The target was the flagellar assembly factor FliW from Planctomycetota: MLVQTSRFGNVEASHEDILIFPQGLIGFESSRQWLILPDPENQEVAWLQSVAQTQVALPLVSPRKFATDYKVNIGKRQLAPLKLRNTDRVFIFNVVSKSGKTLTANLRSPIVINLTARLACQVITSDALPLALPISLGSTPAIRMAA

The starting design was a 63-residue minibinder: NEEEENKEKIRSILERLLKEGFISKKEFEELFEEAVEAIRNGQSKEKVFFILGLLYILEKHGV

Modelled complex:
């Protein structure tokens, strides 16, 4: 099938490539069908592209690249829509955004993907983590301390 | 040496941002110094490069 995107042109995808959010994505609840598109220039970035809305794509990053101590505690009820099995391939991503030149990551509400079943959800972690953590060059305390 | 290699990588990324008009010349200087200082203070160079590369990608795609 051909999926139109404002950022990447027309993308040919099979029905097996479609990722379903059974409960929708916060802020985009009317879009249930999404694609994961690797960024052609930066392998650290993937785009969560709405199938229905050509202009809607969310940049995703792995927390392993910017928050090495990031741990996610998610209640089993929130993961029920993923229909997880022990052998399923599961991934966790953070949505990143920009305000001016300031980058932020949503550490409180990661996206959890069951790639084997093609199911995903956005969950709220039980940890006291920020909804919009600034991604800065160095940690804020380390930047403020003299070298 | 490693610090000069890091500076070259940082500069390469920031030059792309500057050439595309995503940052000003003043912002280039500020980001360069901040990136170099972050590595000197013990921040992972891979994280620094990731952040600058991410800024470029988000600016390029109008995020």
């Amino acid at each position: 099938m051909l999926v139109q995107t404002s950022r990447f042109g027309n993308v040919e995808a099979s029905h097996e490539d479609i990722l379903i959010f059974p409960q929708g994505l916060i802020g985009f609840e009317s879009s249930r069908q999404w694609l994961i598109l690797p960024d052609p220039e930066n392998q650290e970035v993937a785009w969560l592209q709405s199938v229905a809305q050509t202009q809607v794509a969310l940049p995703l990053v792995s927390p392993r690249k910017f928050a090495t101590d990031y741990k996610v505690n998610i209640g089993k009820r929130q993961l029920a829509p993923l229909k997880l099995r022990n052998t399923d391939r599961v991934f966790i991503f953070n949505v990143v955004s920009k305000s001016g030149k300031t980058l932020t990551a949503n550490l409180r509400s990661p996206i959890v993907i069951n790639l084997t079943a093609r199911l995903a959800c956005q969950v709220i972690t039980s940890d006291a983590l920020p909804l919009a953590l600034p991604i800065s060059l160095g940690s804020t305390p380390a930047i403020r301390m003299a070298a | 040496n490693e610090e000069e290699e890091n500076k070259e990588k940082i500069r390469s990324i920031l030059e792309r941002l500057l050439k595309e008009g995503f940052i000003s010349k003043k912002e280039f200087e500020e980001l360069f110094e901040e990136a170099v200082e972050a590595i000197r203070n013990g921040q992972s160079k891979e994280k620094v490069f990731f952040i600058l590369g991410l800024l470029y990608i988000l600016e390029k795609h109008g995020v």

The site on FliW combined nonpolar strand residues (Trp47, Pro59, Val61, Val96, Leu103) with charged and polar ones, including Lys98, Lys101 and a loop carrying Asp39, Glu41 and Asn42. The binder's third helix made most of the contacts, and its second helix reached the target's Leu137. All structures and binding effects described here were computed, not measured. Each design was made from, and compared with, the best so far, called the baseline.

## Design 1: Glu34Phe + Leu58Trp

Glu34Phe + Leu58Trp ranked far lower than the starting design. Binder Glu34 had rested against FliW's Leu137, and binder Leu58 against its Trp47, Pro59 and Lys98. The variant could not be placed reliably. Tryptophan may have been too large for the leucine's space, but the two mutations were not separated.

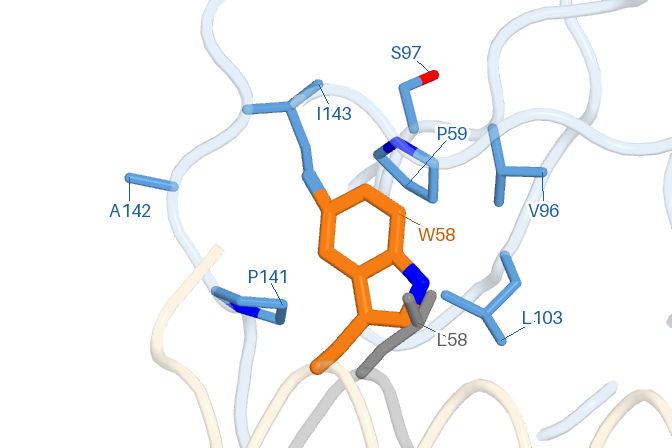
Leu58Trp is shown with target residues including Pro59, Val96 and Leu103, with the old side chain gray, the new one orange and the target's residues blue. The close-ups each come from a single predicted structure, whose polar contacts are dashed; a bond that most other predictions lack is treated as absent in the text.

## Design 2: Ile51Met

With Ile51Met, the modelled interface deteriorated. The third-helix isoleucine had touched the target's Ile135, Ser136 and Leu137, whereas methionine kept only Ile135. A branched side chain apparently fitted this loop better than a flexible, linear one.

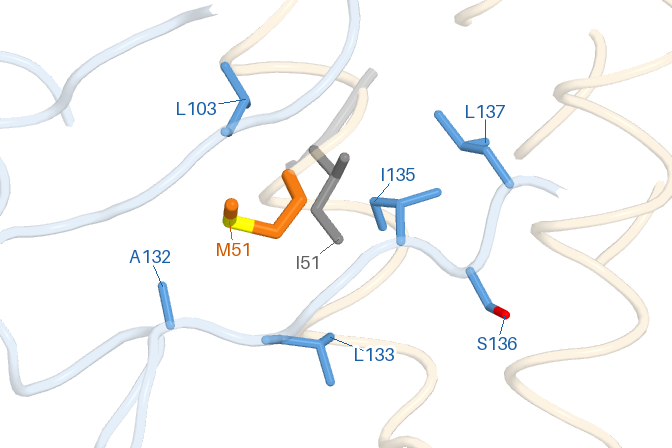
Ile51Met is shown with target residues including Ile135, Ser136 and Leu137.

## Design 3: Ile23Tyr + His61Gln

Ile23Tyr + His61Gln ranked lower. Tyrosine preserved the binder loop's contact with target Lys101. Glutamine kept the backbone hydrogen bond to target Arg7 and the packing against Arg7 and Trp47, but lost Phe8. That loss may have mattered, although neither mutation was tested alone. A new salt bridge from binder Arg16 to target Glu41 did not rescue the design.

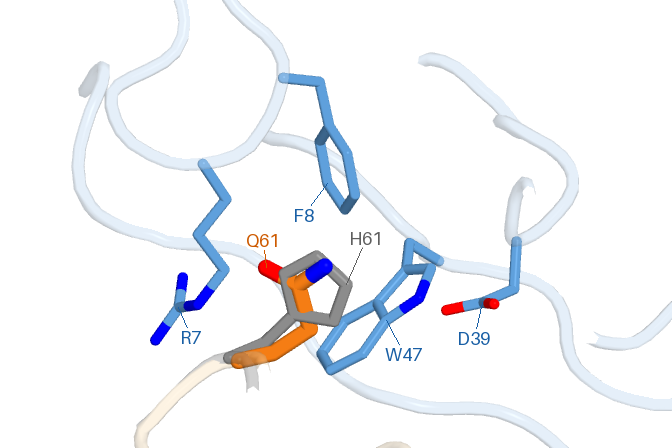
His61Gln is shown with target Arg7, Phe8, Asp39 and Trp47.

## Design 4: Ile57Tyr + His61Tyr

The modelled interface deteriorated sharply with Ile57Tyr + His61Tyr. Binder Ile57 had lain against FliW's Asp39 and Asn42, and binder His61 against its Arg7, Phe8 and Trp47. No dependable binding mode emerged. Two larger rings, one helical turn apart, may have crowded these target loops.

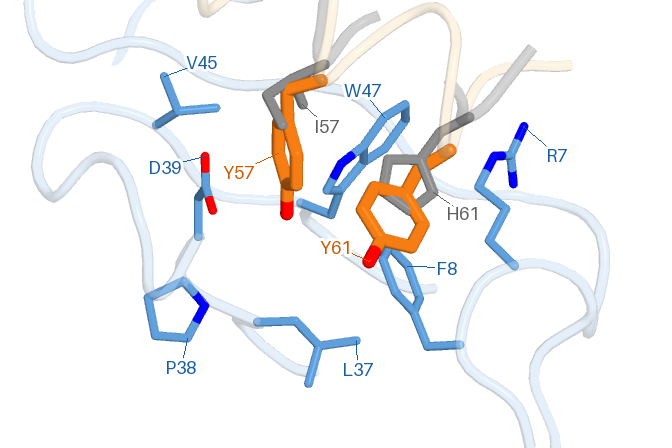
Ile57Tyr + His61Tyr is shown with target residues including Arg7, Phe8, Asp39 and Trp47.

## Design 5: Lys47Gly

Lys47Gly ranked lower than the baseline. The lysine had only grazed target Lys65, Phe66 and Ser136, and glycine made no consistent contact. Such a small loss explains little, but glycine's flexibility may also have loosened the third helix.

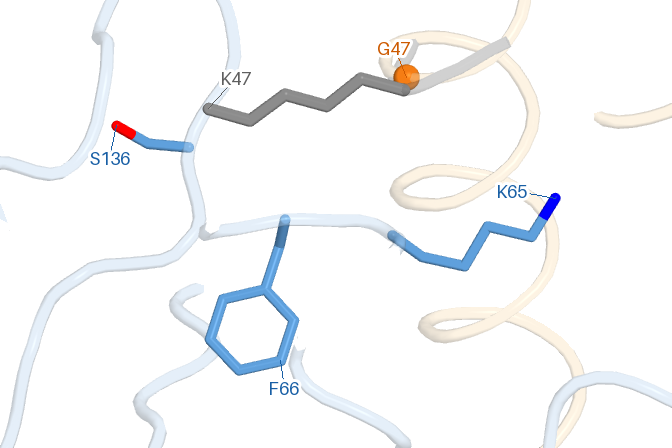
Lys47Gly is shown with target Lys65, Phe66 and Ser136.

## Design 6: Phe50Gln + Leu55Phe

The design carrying Phe50Gln + Leu55Phe ranked far lower, and its position on FliW was uncertain. Binder Phe50 had covered target Glu44, Val61, Lys65 and Phe66, while binder Leu55 met target Lys101 and Leu103. Lost aromatic packing at the first position, added bulk at the second, or both could have been responsible.

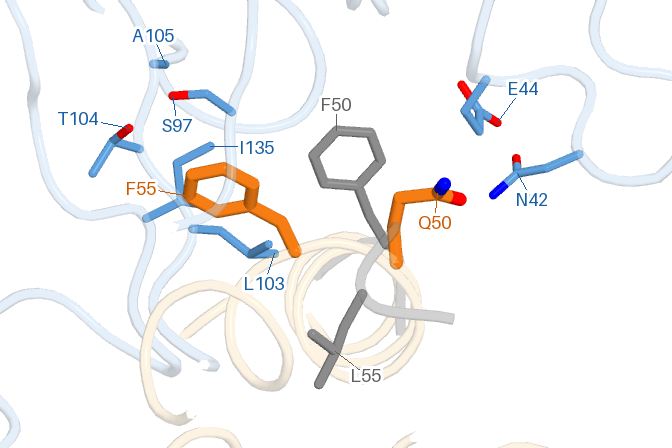
Phe50Gln + Leu55Phe is overlaid on the baseline pose, with target residues including Glu44 and Leu103.

## Design 7: Phe50Asn + Val63Gln

Phe50Asn + Val63Gln also ranked far lower, with no trustworthy pose. It removed the same ring and replaced the binder's terminal valine, which had touched target Trp47 and Pro59 and made a backbone hydrogen bond to target Lys98. Polar amides probably suited one or both nonpolar patches poorly.

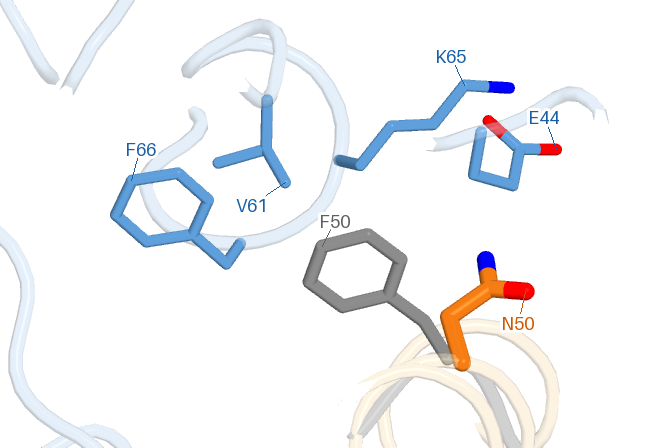
Phe50Asn is overlaid on the baseline pose, with target Glu44, Val61, Lys65 and Phe66.

## Design 8: Leu54Glu

Leu54Glu made the modelled interface deteriorate severely. The leucine had nestled against target Val61, Val96 and Leu103, and the variant had no well-defined placement. A carboxylate there would presumably have had to shed water without gaining a polar partner.

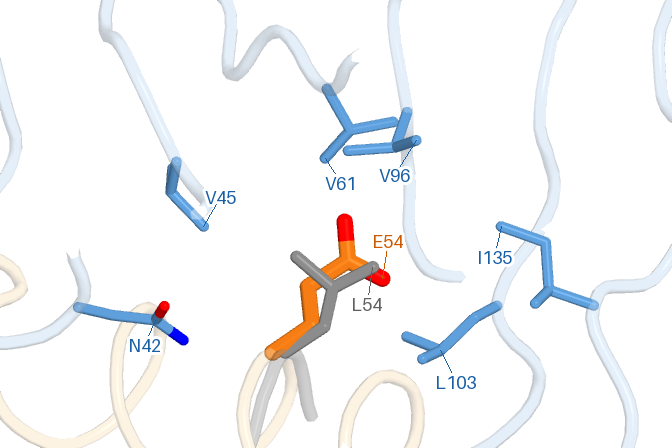
Leu54Glu is overlaid on the baseline pose, with target residues including Val61, Val96 and Leu103.

## Design 9: Glu59Tyr

Glu59Tyr ranked far lower. The glutamate had formed salt bridges with target Lys98 and Lys101. Neutral tyrosine cannot replace that charge pairing, which may explain why the complex was no longer modelled with confidence.

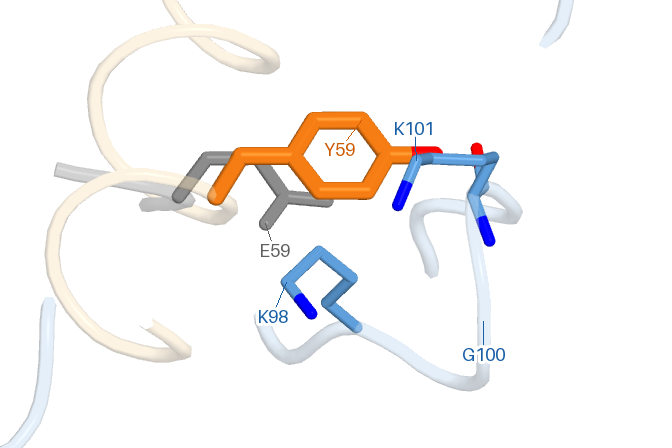
Glu59Tyr is overlaid on the baseline pose, with target Lys98, Gly100 and Lys101.

## Design 10: Lys47Arg + Leu58Lys

With Lys47Arg + Leu58Lys, the modelled interface deteriorated greatly and the pose became unreliable. Arginine conserved the charge at a marginal contact, whereas lysine brought a positive charge to where leucine had met target Trp47, Pro59 and Lys98. The latter seems the harsher change, but it was not isolated.

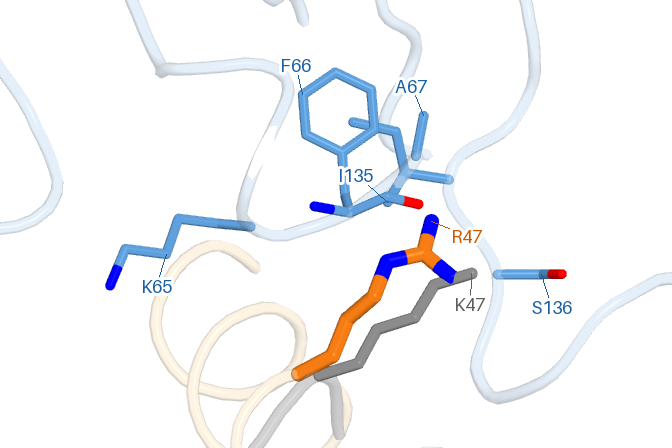
Lys47Arg is overlaid on the baseline pose, with target residues including Lys65, Phe66 and Ser136.

## Design 11: Lys47Ile

Lys47Ile ranked far lower, leaving the binder without a reliable placement. The lysine's light contacts with target Lys65, Phe66 and Ser136 do not explain so large an effect.

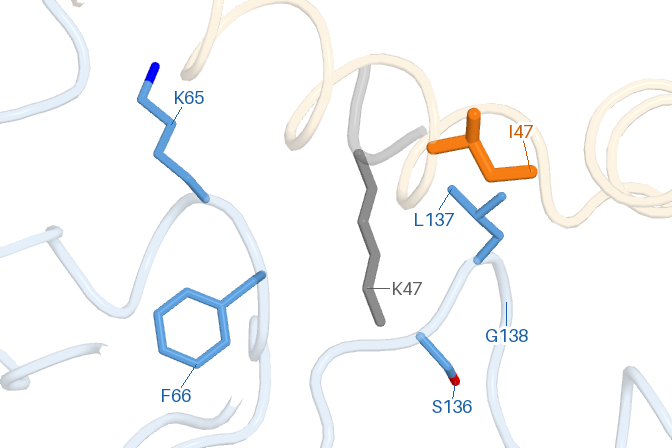
Lys47Ile is overlaid on the baseline pose, with target residues including Lys65, Phe66 and Ser136.

## Design 12: Leu54Ala + Leu55Ile

Leu54Ala + Leu55Ile ranked lower. Isoleucine retained the contacts with target Lys101 and Leu103, but alanine lost target Val61 and Val96 and merely brushed Asn42 and Leu103. Binder Ala38 also lost its packing against target Leu137. The contacts suggest that alanine underfilled the nonpolar patch, though either mutation could have contributed.

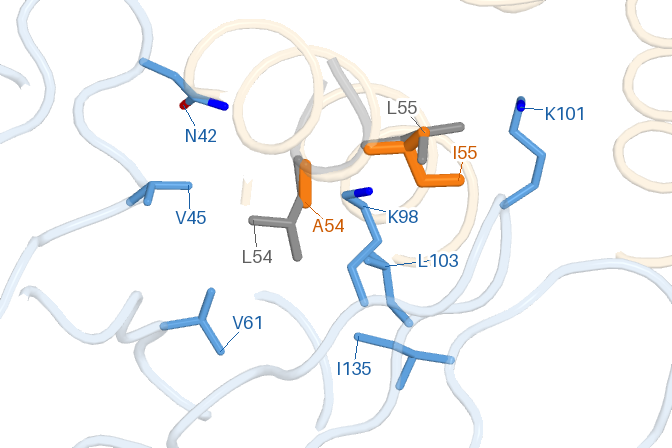
Leu54Ala + Leu55Ile is shown with target residues including Val61, Lys101 and Leu103.

## Design 13: Glu34Lys + His61Arg

Glu34Lys + His61Arg ranked far lower than the baseline, still the starting design. Binder Glu34 had touched target Leu137, and binder His61 had engaged target Arg7, Phe8 and Trp47. The new pose was too uncertain to reveal a cause.

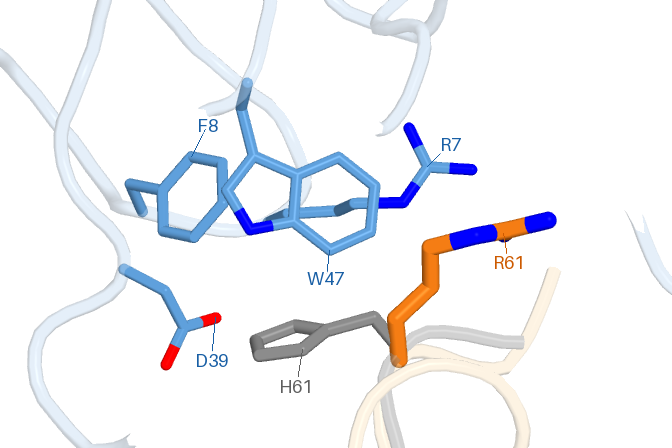
His61Arg is overlaid on the baseline pose, with target Arg7, Phe8, Asp39 and Trp47.

## Design 14: Ala35Phe

The modelled interface deteriorated steeply with Ala35Phe. This second-helix alanine had just reached target Leu137, and the variant yielded no credible pose. The large ring may have found too little room against the target or within the binder.

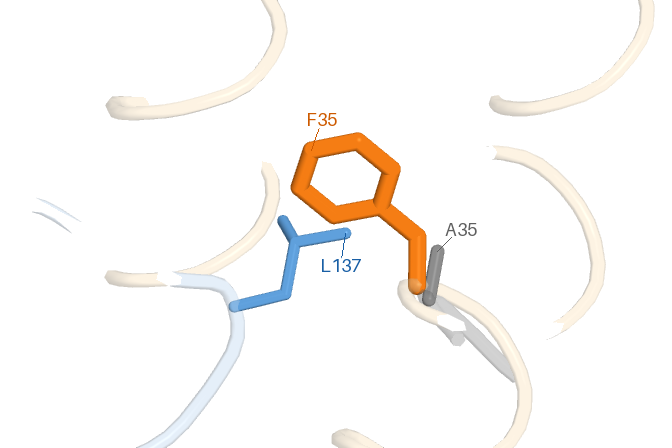
Ala35Phe is overlaid on the baseline pose, with target Leu137.

## Design 15: Ile57Thr

Ile57Thr ranked higher and became the baseline, the first mutation to be kept. Isoleucine had simply leaned on target Asp39 and Asn42, whereas threonine hydrogen-bonded to Asn42 and packed against it and Val45. Binder Gly53 gained a backbone hydrogen bond to target Asn42, and binder His61 a hydrogen bond to target Asp39. A smaller side chain bearing a hydroxyl apparently complemented this polar loop better.

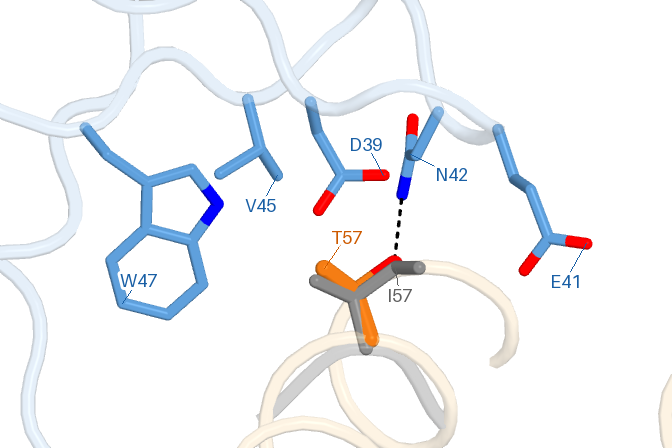
Ile57Thr is shown with target residues including Asp39, Asn42 and Val45.

## Design 16: Glu34Lys + His61Arg

When Glu34Lys + His61Arg was added to the Thr57 baseline, the modelled interface improved, and both mutations were kept. Binder Lys34 still touched target Leu137. Binder Arg61 formed a salt bridge with target Asp39, kept the backbone hydrogen bond to Arg7, and packed against Phe8, Pro40 and Trp47. Binder Gln43 gained contact with target Leu137 and hydrogen bonds to the backbone of Ser136 and Gly138. Meanwhile, binder Leu52 lost its packing against target Leu137, and binder Lys60 its salt bridge to target Glu41.

The same pair had ranked far lower in Design 13, so its effect depended on Ile57Thr. Perhaps threonine left room for arginine to reach the aspartate.

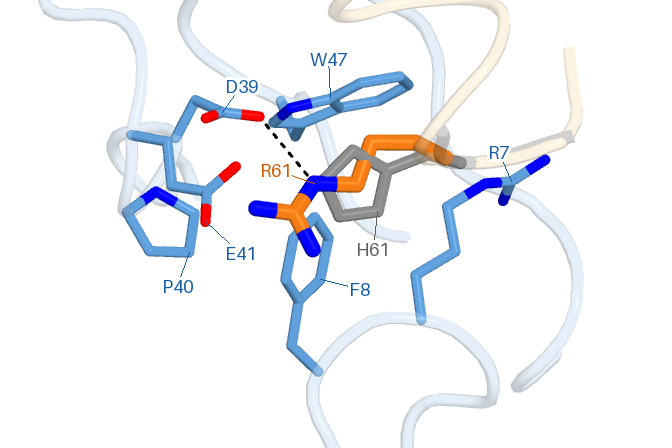
His61Arg is shown with target residues including Phe8, Asp39, Pro40 and Trp47.

## Design 17: Phe22Trp + Lys60Arg

Phe22Trp + Lys60Arg ranked far lower than the new baseline. Tryptophan lost the binder loop's backbone hydrogen bond to target Lys101 and found no lasting contact. Binder Lys60 had lightly touched target Glu41, whereas arginine lay near the like-charged target Lys65. Binder Gln43 and Lys47 also lost packing against target Leu137 and Phe66, respectively. Either mutation may have shifted the binder.

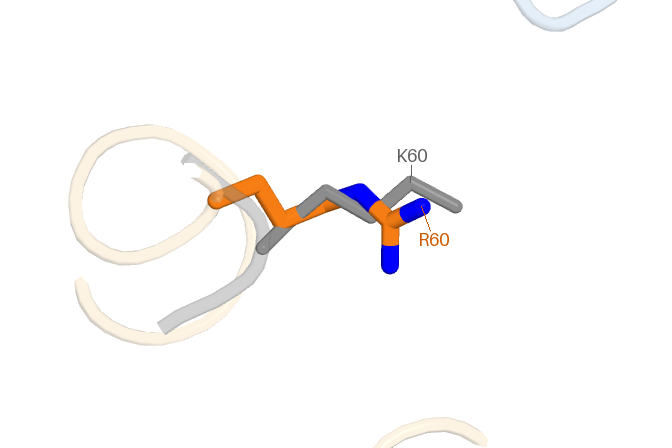
Lys60Arg is shown with the old binder overlaid on the new pose and no target residue near enough to draw.

## Design 18: Lys60His

With Lys60His, the modelled interface deteriorated heavily, and the baseline was retained. The variant's placement was uncertain, a result that the lysine's faint contact with target Glu41 does not explain.

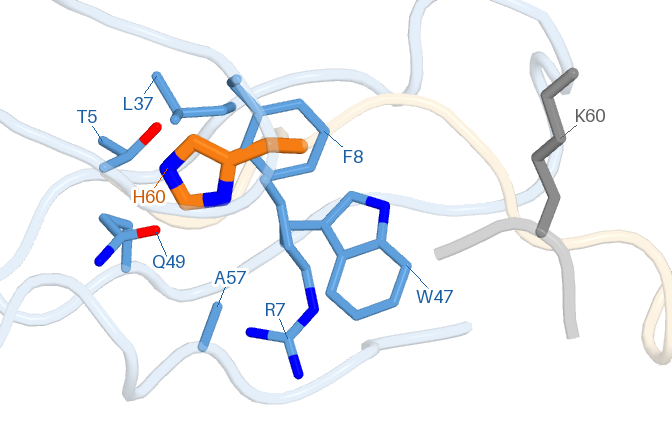
Lys60His is overlaid on the baseline pose, with target residues including Arg7, Phe8 and Trp47.

## What FliW wants from a binder

The best was Design 16, carrying Glu34Lys + Ile57Thr + His61Arg. It ranked far higher than the start, and its interface was predicted with confidence.

Its sequence was: NEEEENKEKIRSILERLLKEGFISKKEFEELFEKAVEAIRNGQSKEKVFFILGLLYTLEKRGV

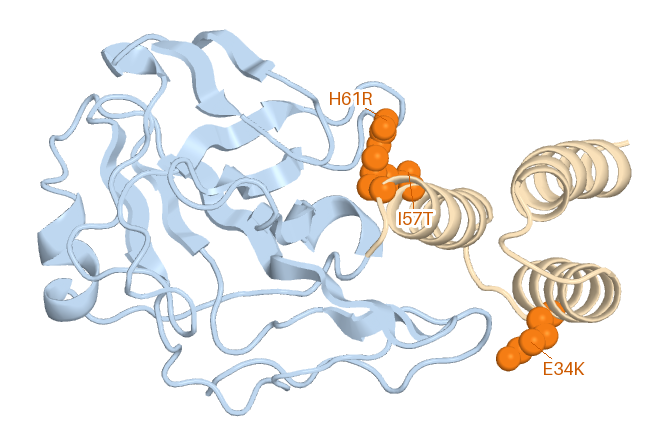
The final complex is shown with the target pale blue, the binder pale orange and the side chains that differ from the start as orange spheres.

The predictions favored a nonpolar face on the binder's third helix: aromatic Phe50 against target Val61 and Phe66, branched Ile51 against the target's Ile135 to Leu137 loop, and leucines at 54, 55 and 58 over the target's strands. Around that face they favored matched polar groups: acidic Glu59 for target Lys98 and Lys101, small, hydrogen-bonding Thr57 for target Asn42, and basic Arg61 for target Asp39. The arginine was tested only alongside binder Lys34, and the pair was favored only once Thr57 was present.

The predictions disfavored designs that put charges or amides on the nonpolar face, removed the binder's charge at 59, or introduced large rings at 35, 55, 57 or 58, although much of this evidence came from paired mutations. They also favored keeping binder Lys47 and Lys60, where every design with a replacement ranked lower, so sparse contact did not mean that a position was free to change.